User: The target is a germin-like protein from Pentapetalae, possibly just one domain of it, and the binder is a 66-residue minibinder.

Target sequence: MAEFPALNGQSVSYAVLQYPAGSVNPPHTHPRSAELLFLVDGSLEVGFVDTTNKLFTQKLQVGDLFVFPKGLIHYQYNSDAKNSAIAVSAFGSANAGTLSIPNTVFTTGIDDGILAKSFKTDVATIQAIKAGLAPKA

Starting binder: GRNYTFSYDPYNNEITVRRDGIGFIFEAFGPVSVETIVETMVALVGDDSEEFRAEIEAFARREVFR

Folding the sequences together gives this model.
């Protein structure tokens, strides 16, 4: 499909998401687009938090659709101990962006003291969280 | 022509191929093989050429499995 000029300037993308048994796509946001997720295989637990700090959750079965509103924090979790899940998502942007909350908060250089104050805890706890998120190779 | 750009986000284990304003994304929340990456991207992008397969395989080995 390399020569379709009508696609020039179009802003779409789509993803295949593979969730091994027990895996999570941790809390994250897509700042430039909503996400329409379609469950192809397995089961998923999904949720998002709206601007009033209200959590909306749903358990999905194959064939279900779910919309994650643009910019809102959301997640997916495969709670099945044995089976994987597969979803397909569409975005109204060629680059919706992904801001992962664990990564952006704890691995980008924000000062430990600021984080400790923000989470109402101590620096040792912040350092333990940062250590647990470090890349393993 | 085939002007692909490739990117990898190690925090989300997310591989993206972009062409003509379209993003083709594979994201796995656990271990994957090079073969799975290649076959998934061939299907998503719709390009089964030897050139694309070699490009995505080389990219995966260099960036994902370094």
């Amino acid at each position: 499909m390399a020569e379709f000029p009508a696609l020039n300037g179009q802003s779409v993308s789509y993803a295949v998401l593979q969730y091994p048994a027990g895996s999570v796509n941790p809390p994250h946001t897509h700042p430039r687009s909503a996400e329409l997720l379609f469950l192809v295989d397995g089961s998923l637990e999904v949720g998002f938090v709206d601007t009033t700090n209200k959590l909306f959750t749903q358990k999905l079965q194959v064939g279900d659709l779910f919309v994650f509103p643009k910019g809102l924090i959301h997640y997916q979790y495969n709670s099945d101990a044995k089976n994987s899940a597969i979803a397909v998502s569409a975005f109204g942007s060629a680059n919706a962006g992904t801001l992962s909350i664990p990564n952006t908060v704890f691995t980008t250089g924000i000062d430990d003291g600021i984080l400790a104050k923000s989470f109402k805890t101590d620096v040792a706890t912040i350092q333990a969280i940062k250590a647990g998120l470090a890349p393993k190779a | 022509g085939r002007n692909y750009t490739f990117s990898y986000d190690p925090y989300n284990n997310e591989i993206t191929v972009r062409r003509d304003g379209i993003g083709f994304i594979f994201e796995a929340f656990g271990p994957v093989s090079v073969e799975t990456i290649v076959e998934t991207m061939v299907a998503l992008v719709g390009d089964d050429s030897e050139e694309f397969r070699a490009e995505i395989e080389a990219f995966a080995r260099r960036e994902v499995f370094r």

Where is the site?

Expert: It centers on the target strand running from V12 to Y19, with N25, A94, N95, T98 and N103 nearby. The binder's third strand pairs with that strand through backbone hydrogen bonds. All structures and binding effects here are predicted by computation, not measured in a lab.

User: With the starting binder as the baseline, what does F24I do? Binder F24, in the third strand, packs against target Y14.

Expert: Predicted affinity is much lower, and no reliable pose emerges. Isoleucine is still hydrophobic, so Y14 probably favors the reach and flat face of an aromatic ring.

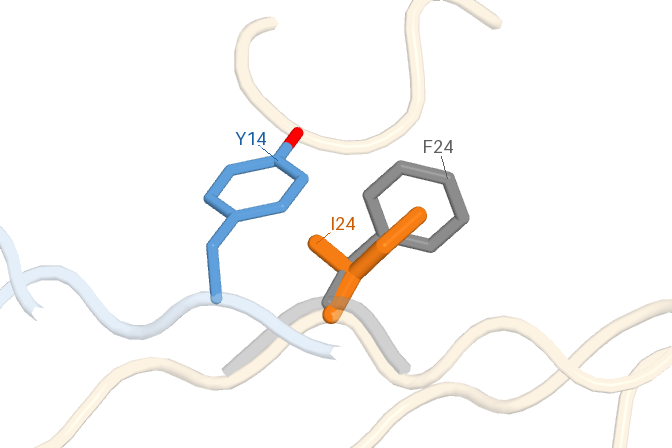
F24I beside target Y14, with the old side chain gray, the new one orange and target residues blue. Throughout, dashed lines are the polar contacts of just the one model drawn; the text goes by what most predictions agree on, which may be fewer bonds.

User: What about F26M+E27S+A28E+L44D? In the third strand, F26 touches target V16 and Q18, E27 pairs with their backbones and touches L17, and A28 grazes Q18. L44, in the first helix, rests on target Y14 and V16.

Expert: This variant underperforms badly in silico and cannot be placed with confidence. Putting a charged aspartate against V16 could be costly, but no substitution is isolated.

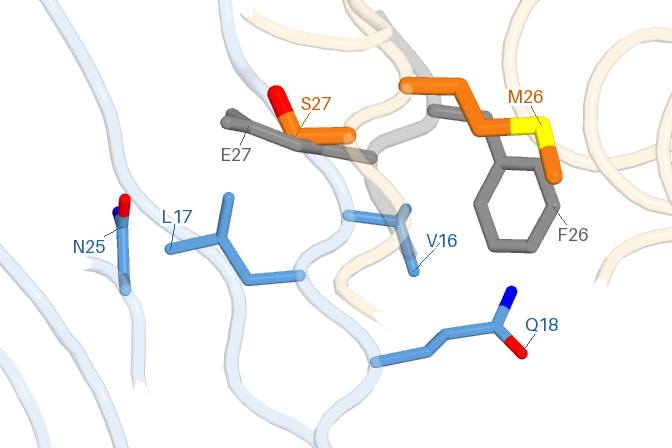
E27S and F26M with target V16, L17, Q18 and N25.

User: And A28P, where the alanine only grazes target Q18?

Expert: Predicted affinity is higher, so A28P enters the baseline. Proline also just grazes Q18. Elsewhere, binder N12 and E14 gain contacts with target T98, while binder T40 loses target V16. Proline restricts the backbone, so it may hold the end of the strand in a useful shape.

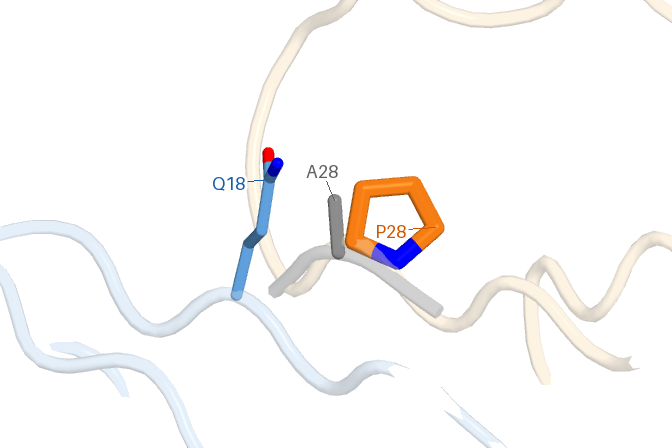
A28P next to target Q18.

User: Binder N12, in a loop, now touches target T98 and hydrogen-bonds to its backbone. How does N12H fare?

Expert: It underperforms in silico. Histidine keeps those contacts and adds similar ones with target S100, but binder E14 loses its hydrogen bond to T98. The bulkier ring may disturb its neighbor more than the extra contacts repay.

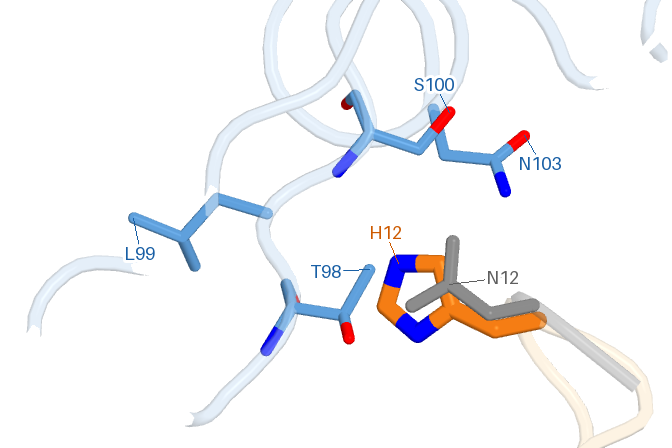
N12H with target T98, L99, S100 and N103.

User: What happens with R2K+N12G+F26L+L44F? R2 has no stable target contact, N12 holds target T98, F26 now leans on Q18, and L44 covers Y14 and V16.

Expert: Predicted affinity is far lower, with no dependable pose. Losing the N12 side chain, losing the F26 ring or adding bulk at 44 could each contribute.

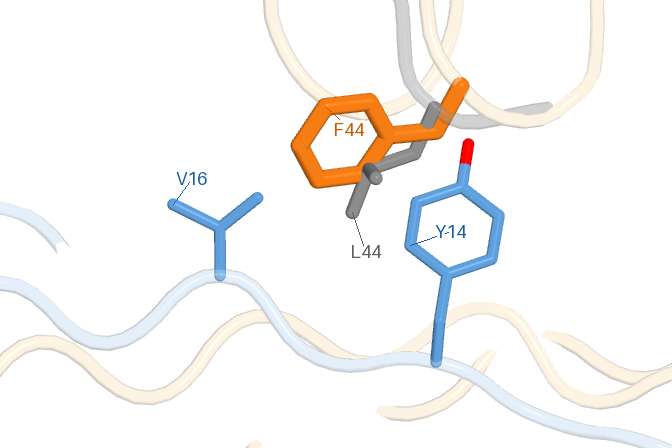
L44F beside target Y14 and V16.

User: How about R2K+E27K+F29L+L44M? R2, E27 and L44 sit as before. F29, in the loop after the third strand, touches target L17, Y19 and N25 and pairs with the Q18 backbone.

Expert: The variant outperforms the baseline in silico, and all its substitutions carry forward. K2 has no stable contact, K27 keeps the glutamate's contacts, and L29 gives up only L17. M44 adds target A15, and binder E14 now packs against target T98. Flexible methionine may fit the strand's surface better, though the credit belongs to the set.

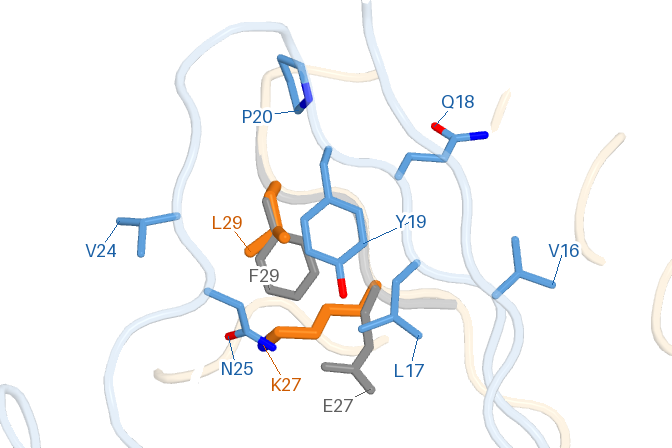
F29L and E27K with target V16, L17, Q18, Y19, P20, V24 and N25.

User: What of D9S+E14H+R18V+L29I? D9, in the first strand, brushes target T98. In the second, E14 hydrogen-bonds to T98, and R18 bonds to the target A94 backbone and touches N95. L29 lies on target Y19 and N25.

Expert: Predicted affinity is much lower, and the placement is uncertain. Valine cannot make the arginine's hydrogen bond, and histidine may not replace glutamate at T98, but the causes cannot be separated.

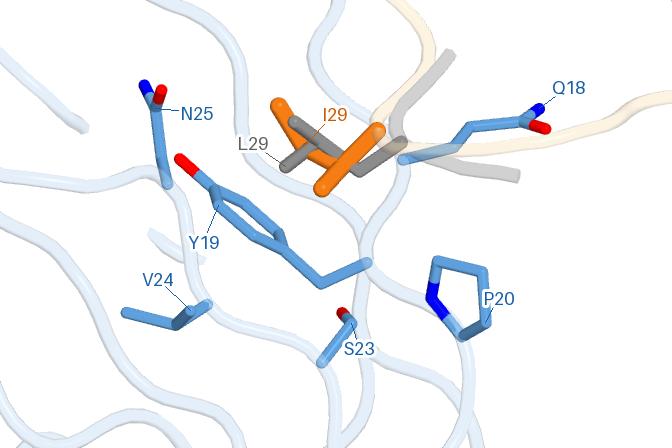
L29I with target Q18, Y19, P20, S23, V24 and N25.

User: F26 rests on target V16 and Q18 in this baseline. What does F26Q do?

Expert: It underperforms by a wide margin in silico. The binder takes a different pose, with Q26 just brushing target E3. The ring probably supplies a broad nonpolar surface that holds the paired strands in place.

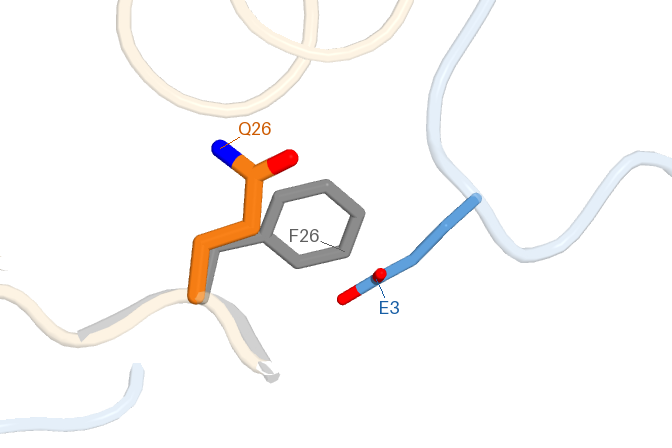
F26Q near target E3, with the old binder overlaid on the new pose.

User: And R18S+I22V+G23Y+L29F? R18 and L29 sit as before. In the third strand, I22 touches target V12, and G23 pairs with the backbones of V12 and Y14.

Expert: Here predicted affinity is far lower. S18 and V22 make no stable contact, and binder E14 stops packing against target T98. Y23 touches target S13 and A94 but loses the V12 pairing, while F29 regains L17. The lost anchors plausibly outweigh the added packing.

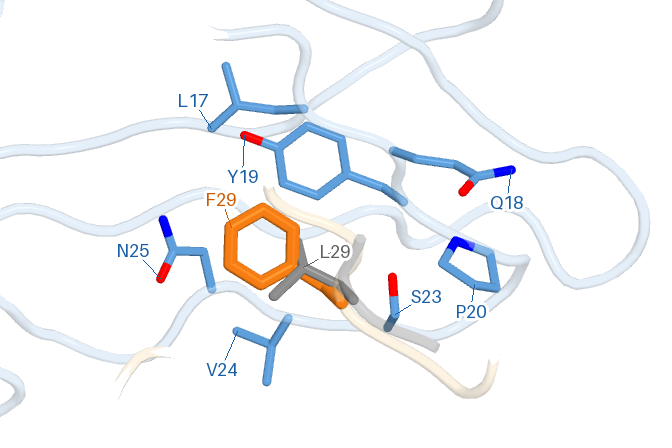
L29F with target L17, Q18, Y19, P20, S23, V24 and N25.

User: What about F26S, again replacing the ring on target V16 and Q18?

Expert: This one underperforms heavily in silico. The pose changes, and S26 hydrogen-bonds to target E3. As with glutamine, a polar side chain seems unable to stand in for the ring's packing.

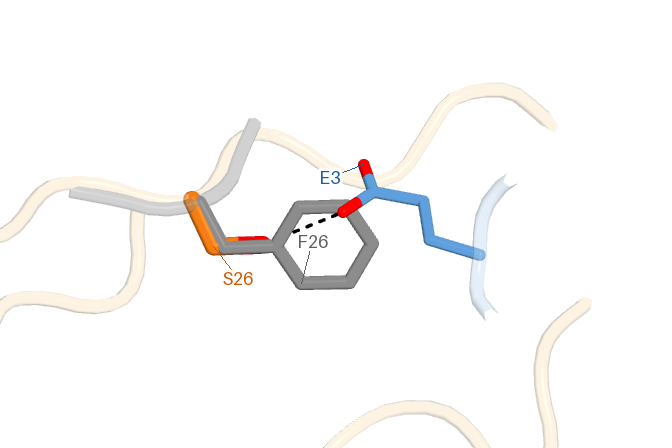
F26S near target E3, with the old binder superimposed on the new pose.

User: I25, in the third strand, pairs with the backbones of target Y14 and V16 and touches A15. How does I25V compare?

Expert: Predicted affinity is about the same, and the baseline keeps isoleucine. Valine preserves all those contacts. Both residues are beta-branched and suit strands, so the extra carbon appears dispensable.

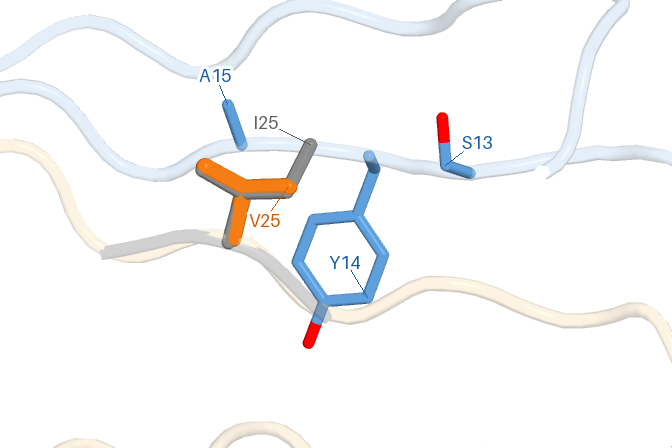
I25V with target S13, Y14 and A15.

User: And G23A, at the glycine paired with target V12 and Y14?

Expert: It is roughly level in silico, so glycine stays. Alanine keeps the pairing and adds contact with target S13 and A94. There seems to be room for a methyl group, but little reward.

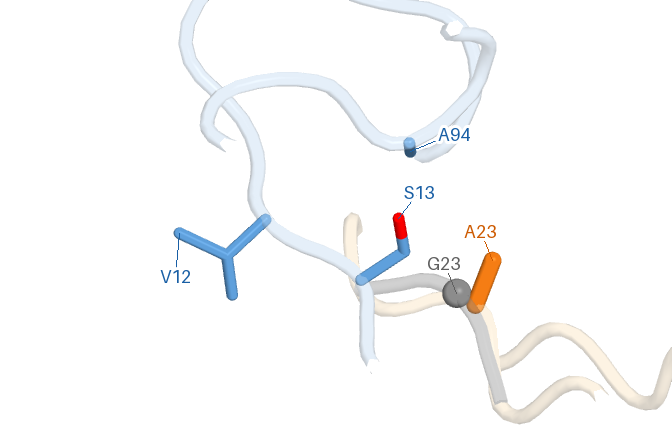
G23A with target V12, S13 and A94.

User: Binder D20, in a loop, sits near target E3, and both are negative. What does D20S do?

Expert: Predicted affinity is essentially unchanged, and D20 remains. Serine removes the like-charge pairing and grazes target L7. The repulsion may be weak to begin with, perhaps screened by water.

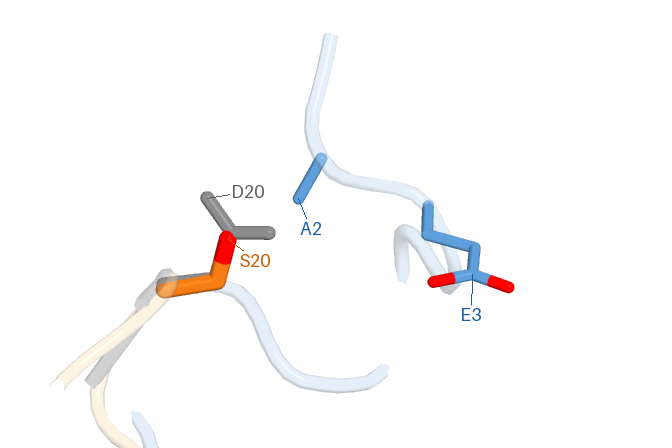
D20S near target A2 and E3.

User: M44 covers target Y14, A15 and V16, and its backbone hydrogen-bonds to Y14. What about M44F?

Expert: The baseline outperforms it in silico. Phenylalanine touches the same residues, but the hydrogen bond is gone. The rigid ring may nudge the helix out of bonding position.

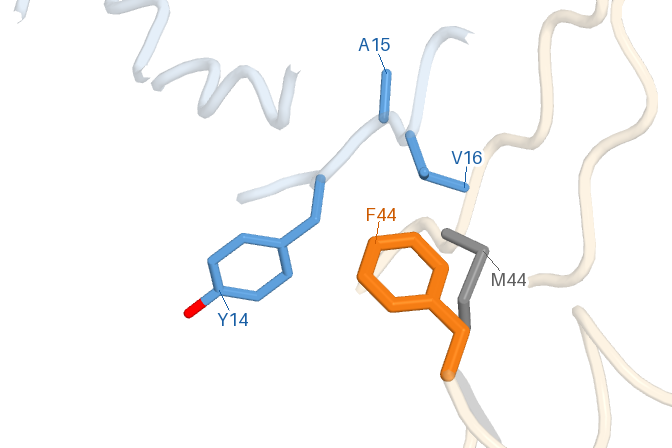
M44F with target Y14, A15 and V16.

User: How does E14K+I22H+F26R+P28S fare? E14 holds target T98, I22 touches V12, F26 covers V16 and Q18, and P28 grazes Q18.

Expert: Predicted affinity is much lower, and no trustworthy pose is found. Losing F26 fits the earlier results there, although the charge reversal at 14 and the other substitutions may matter too.

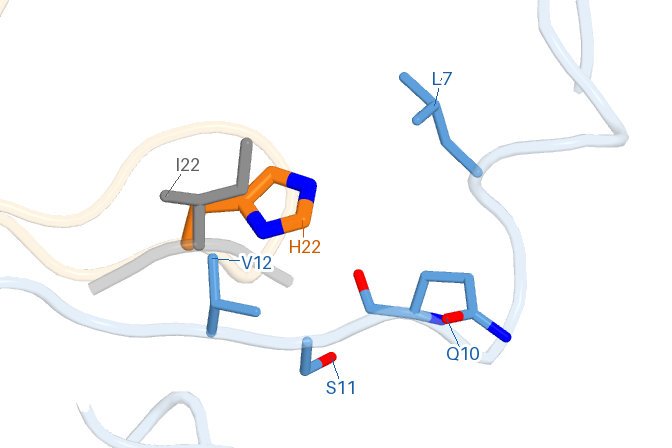
I22H with target L7, Q10, S11 and V12.

User: What does P28N do, given the proline's light touch on target Q18?

Expert: It underperforms sharply in silico. The pose changes, and N28 has no stable target contact. So small a lost contact hardly explains this, and backbone shape is the likelier cause. Alanine supports the starting pose, so asparagine may also be a poor fit in its own right.

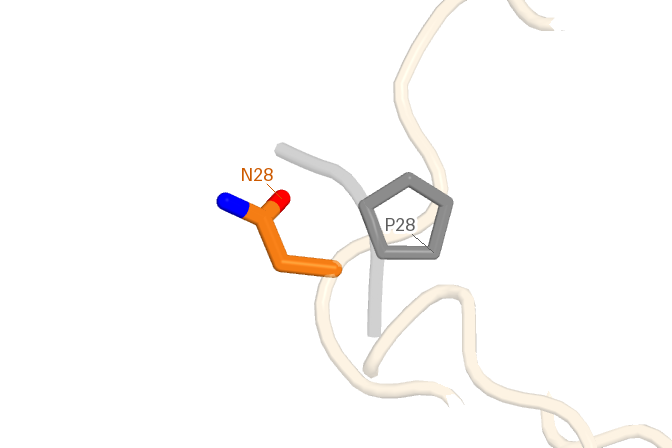
P28N, with the old binder overlaid on the new pose and no target residue close enough to draw.

User: And Y11D+R18Q+F24Q+L29T? The backbone of loop residue Y11 hydrogen-bonds to target N103. R18 holds target A94 and N95, F24 touches Y14, and L29 lies on Y19 and N25.

Expert: Predicted affinity is far lower, even though most contacts survive. D11 keeps the N103 bond, Q18 of the binder keeps target A94 but loses N95, and Q24 still touches Y14. T29 adds hydrogen bonds to target S23 and the Q18 backbone. Elsewhere, binder G21 loses its backbone bond with target V12, and M44 loses A15. Trading nonpolar surface for polar groups may be the cost, but no substitution is isolated.

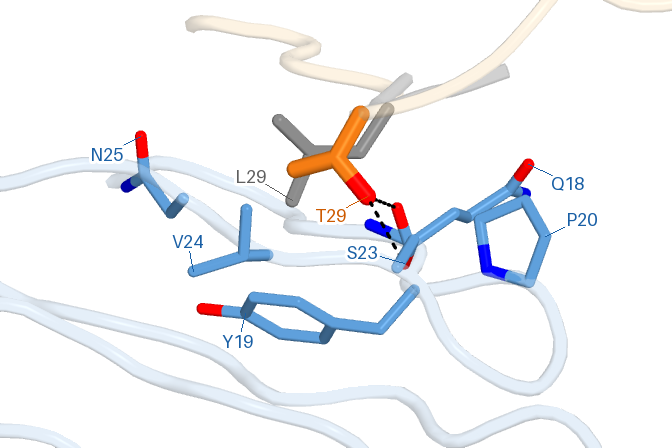
L29T with target Q18, Y19, P20, S23, V24 and N25.

User: Which design is best overall?

Expert: It is the one carrying R2K+E27K+A28P+F29L+L44M. Its predicted affinity is much higher than the starting binder's, and its interface is modelled with confidence.

Final binder: GKNYTFSYDPYNNEITVRRDGIGFIFKPLGPVSVETIVETMVAMVGDDSEEFRAEIEAFARREVFR

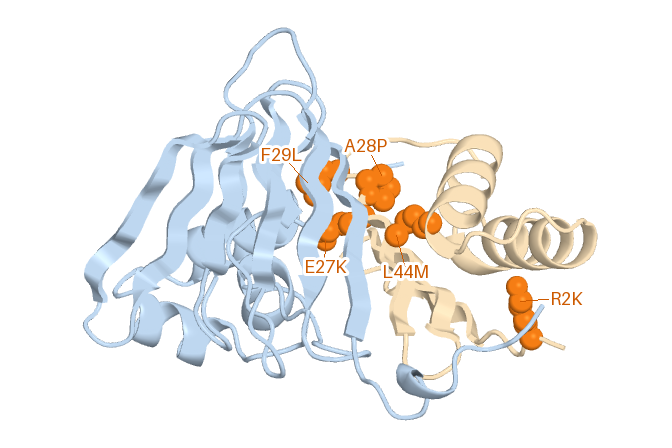
The final complex, with the target pale blue, the binder pale orange and side chains that differ from the start as orange spheres.

User: What does this target want from a binder?

Expert: The predictions favor a binder that extends the target's sheet, with positions 21, 23, 25, 27 and 29 making backbone bonds along target V12 to Q18. Glycine or alanine suits 23, and isoleucine or valine suits 25. Phenylalanine is favored at 24, against target Y14, and at 26, against V16 and Q18. Proline is the best residue tried at 28, probably for its shape.

Methionine at 44 covers target Y14 to V16 and does better than phenylalanine, while K27 and L29 have support only as part of a set. At the edges, binder N12 and E14 hold target T98, R18 reaches A94 and N95, and I22 touches V12.

The predictions argue against giving up either phenylalanine, especially for a polar residue at 26, and against asparagine at 28 or histidine at 12. Added contacts offer no predicted benefit in these variants when they come at the expense of existing hydrogen bonds.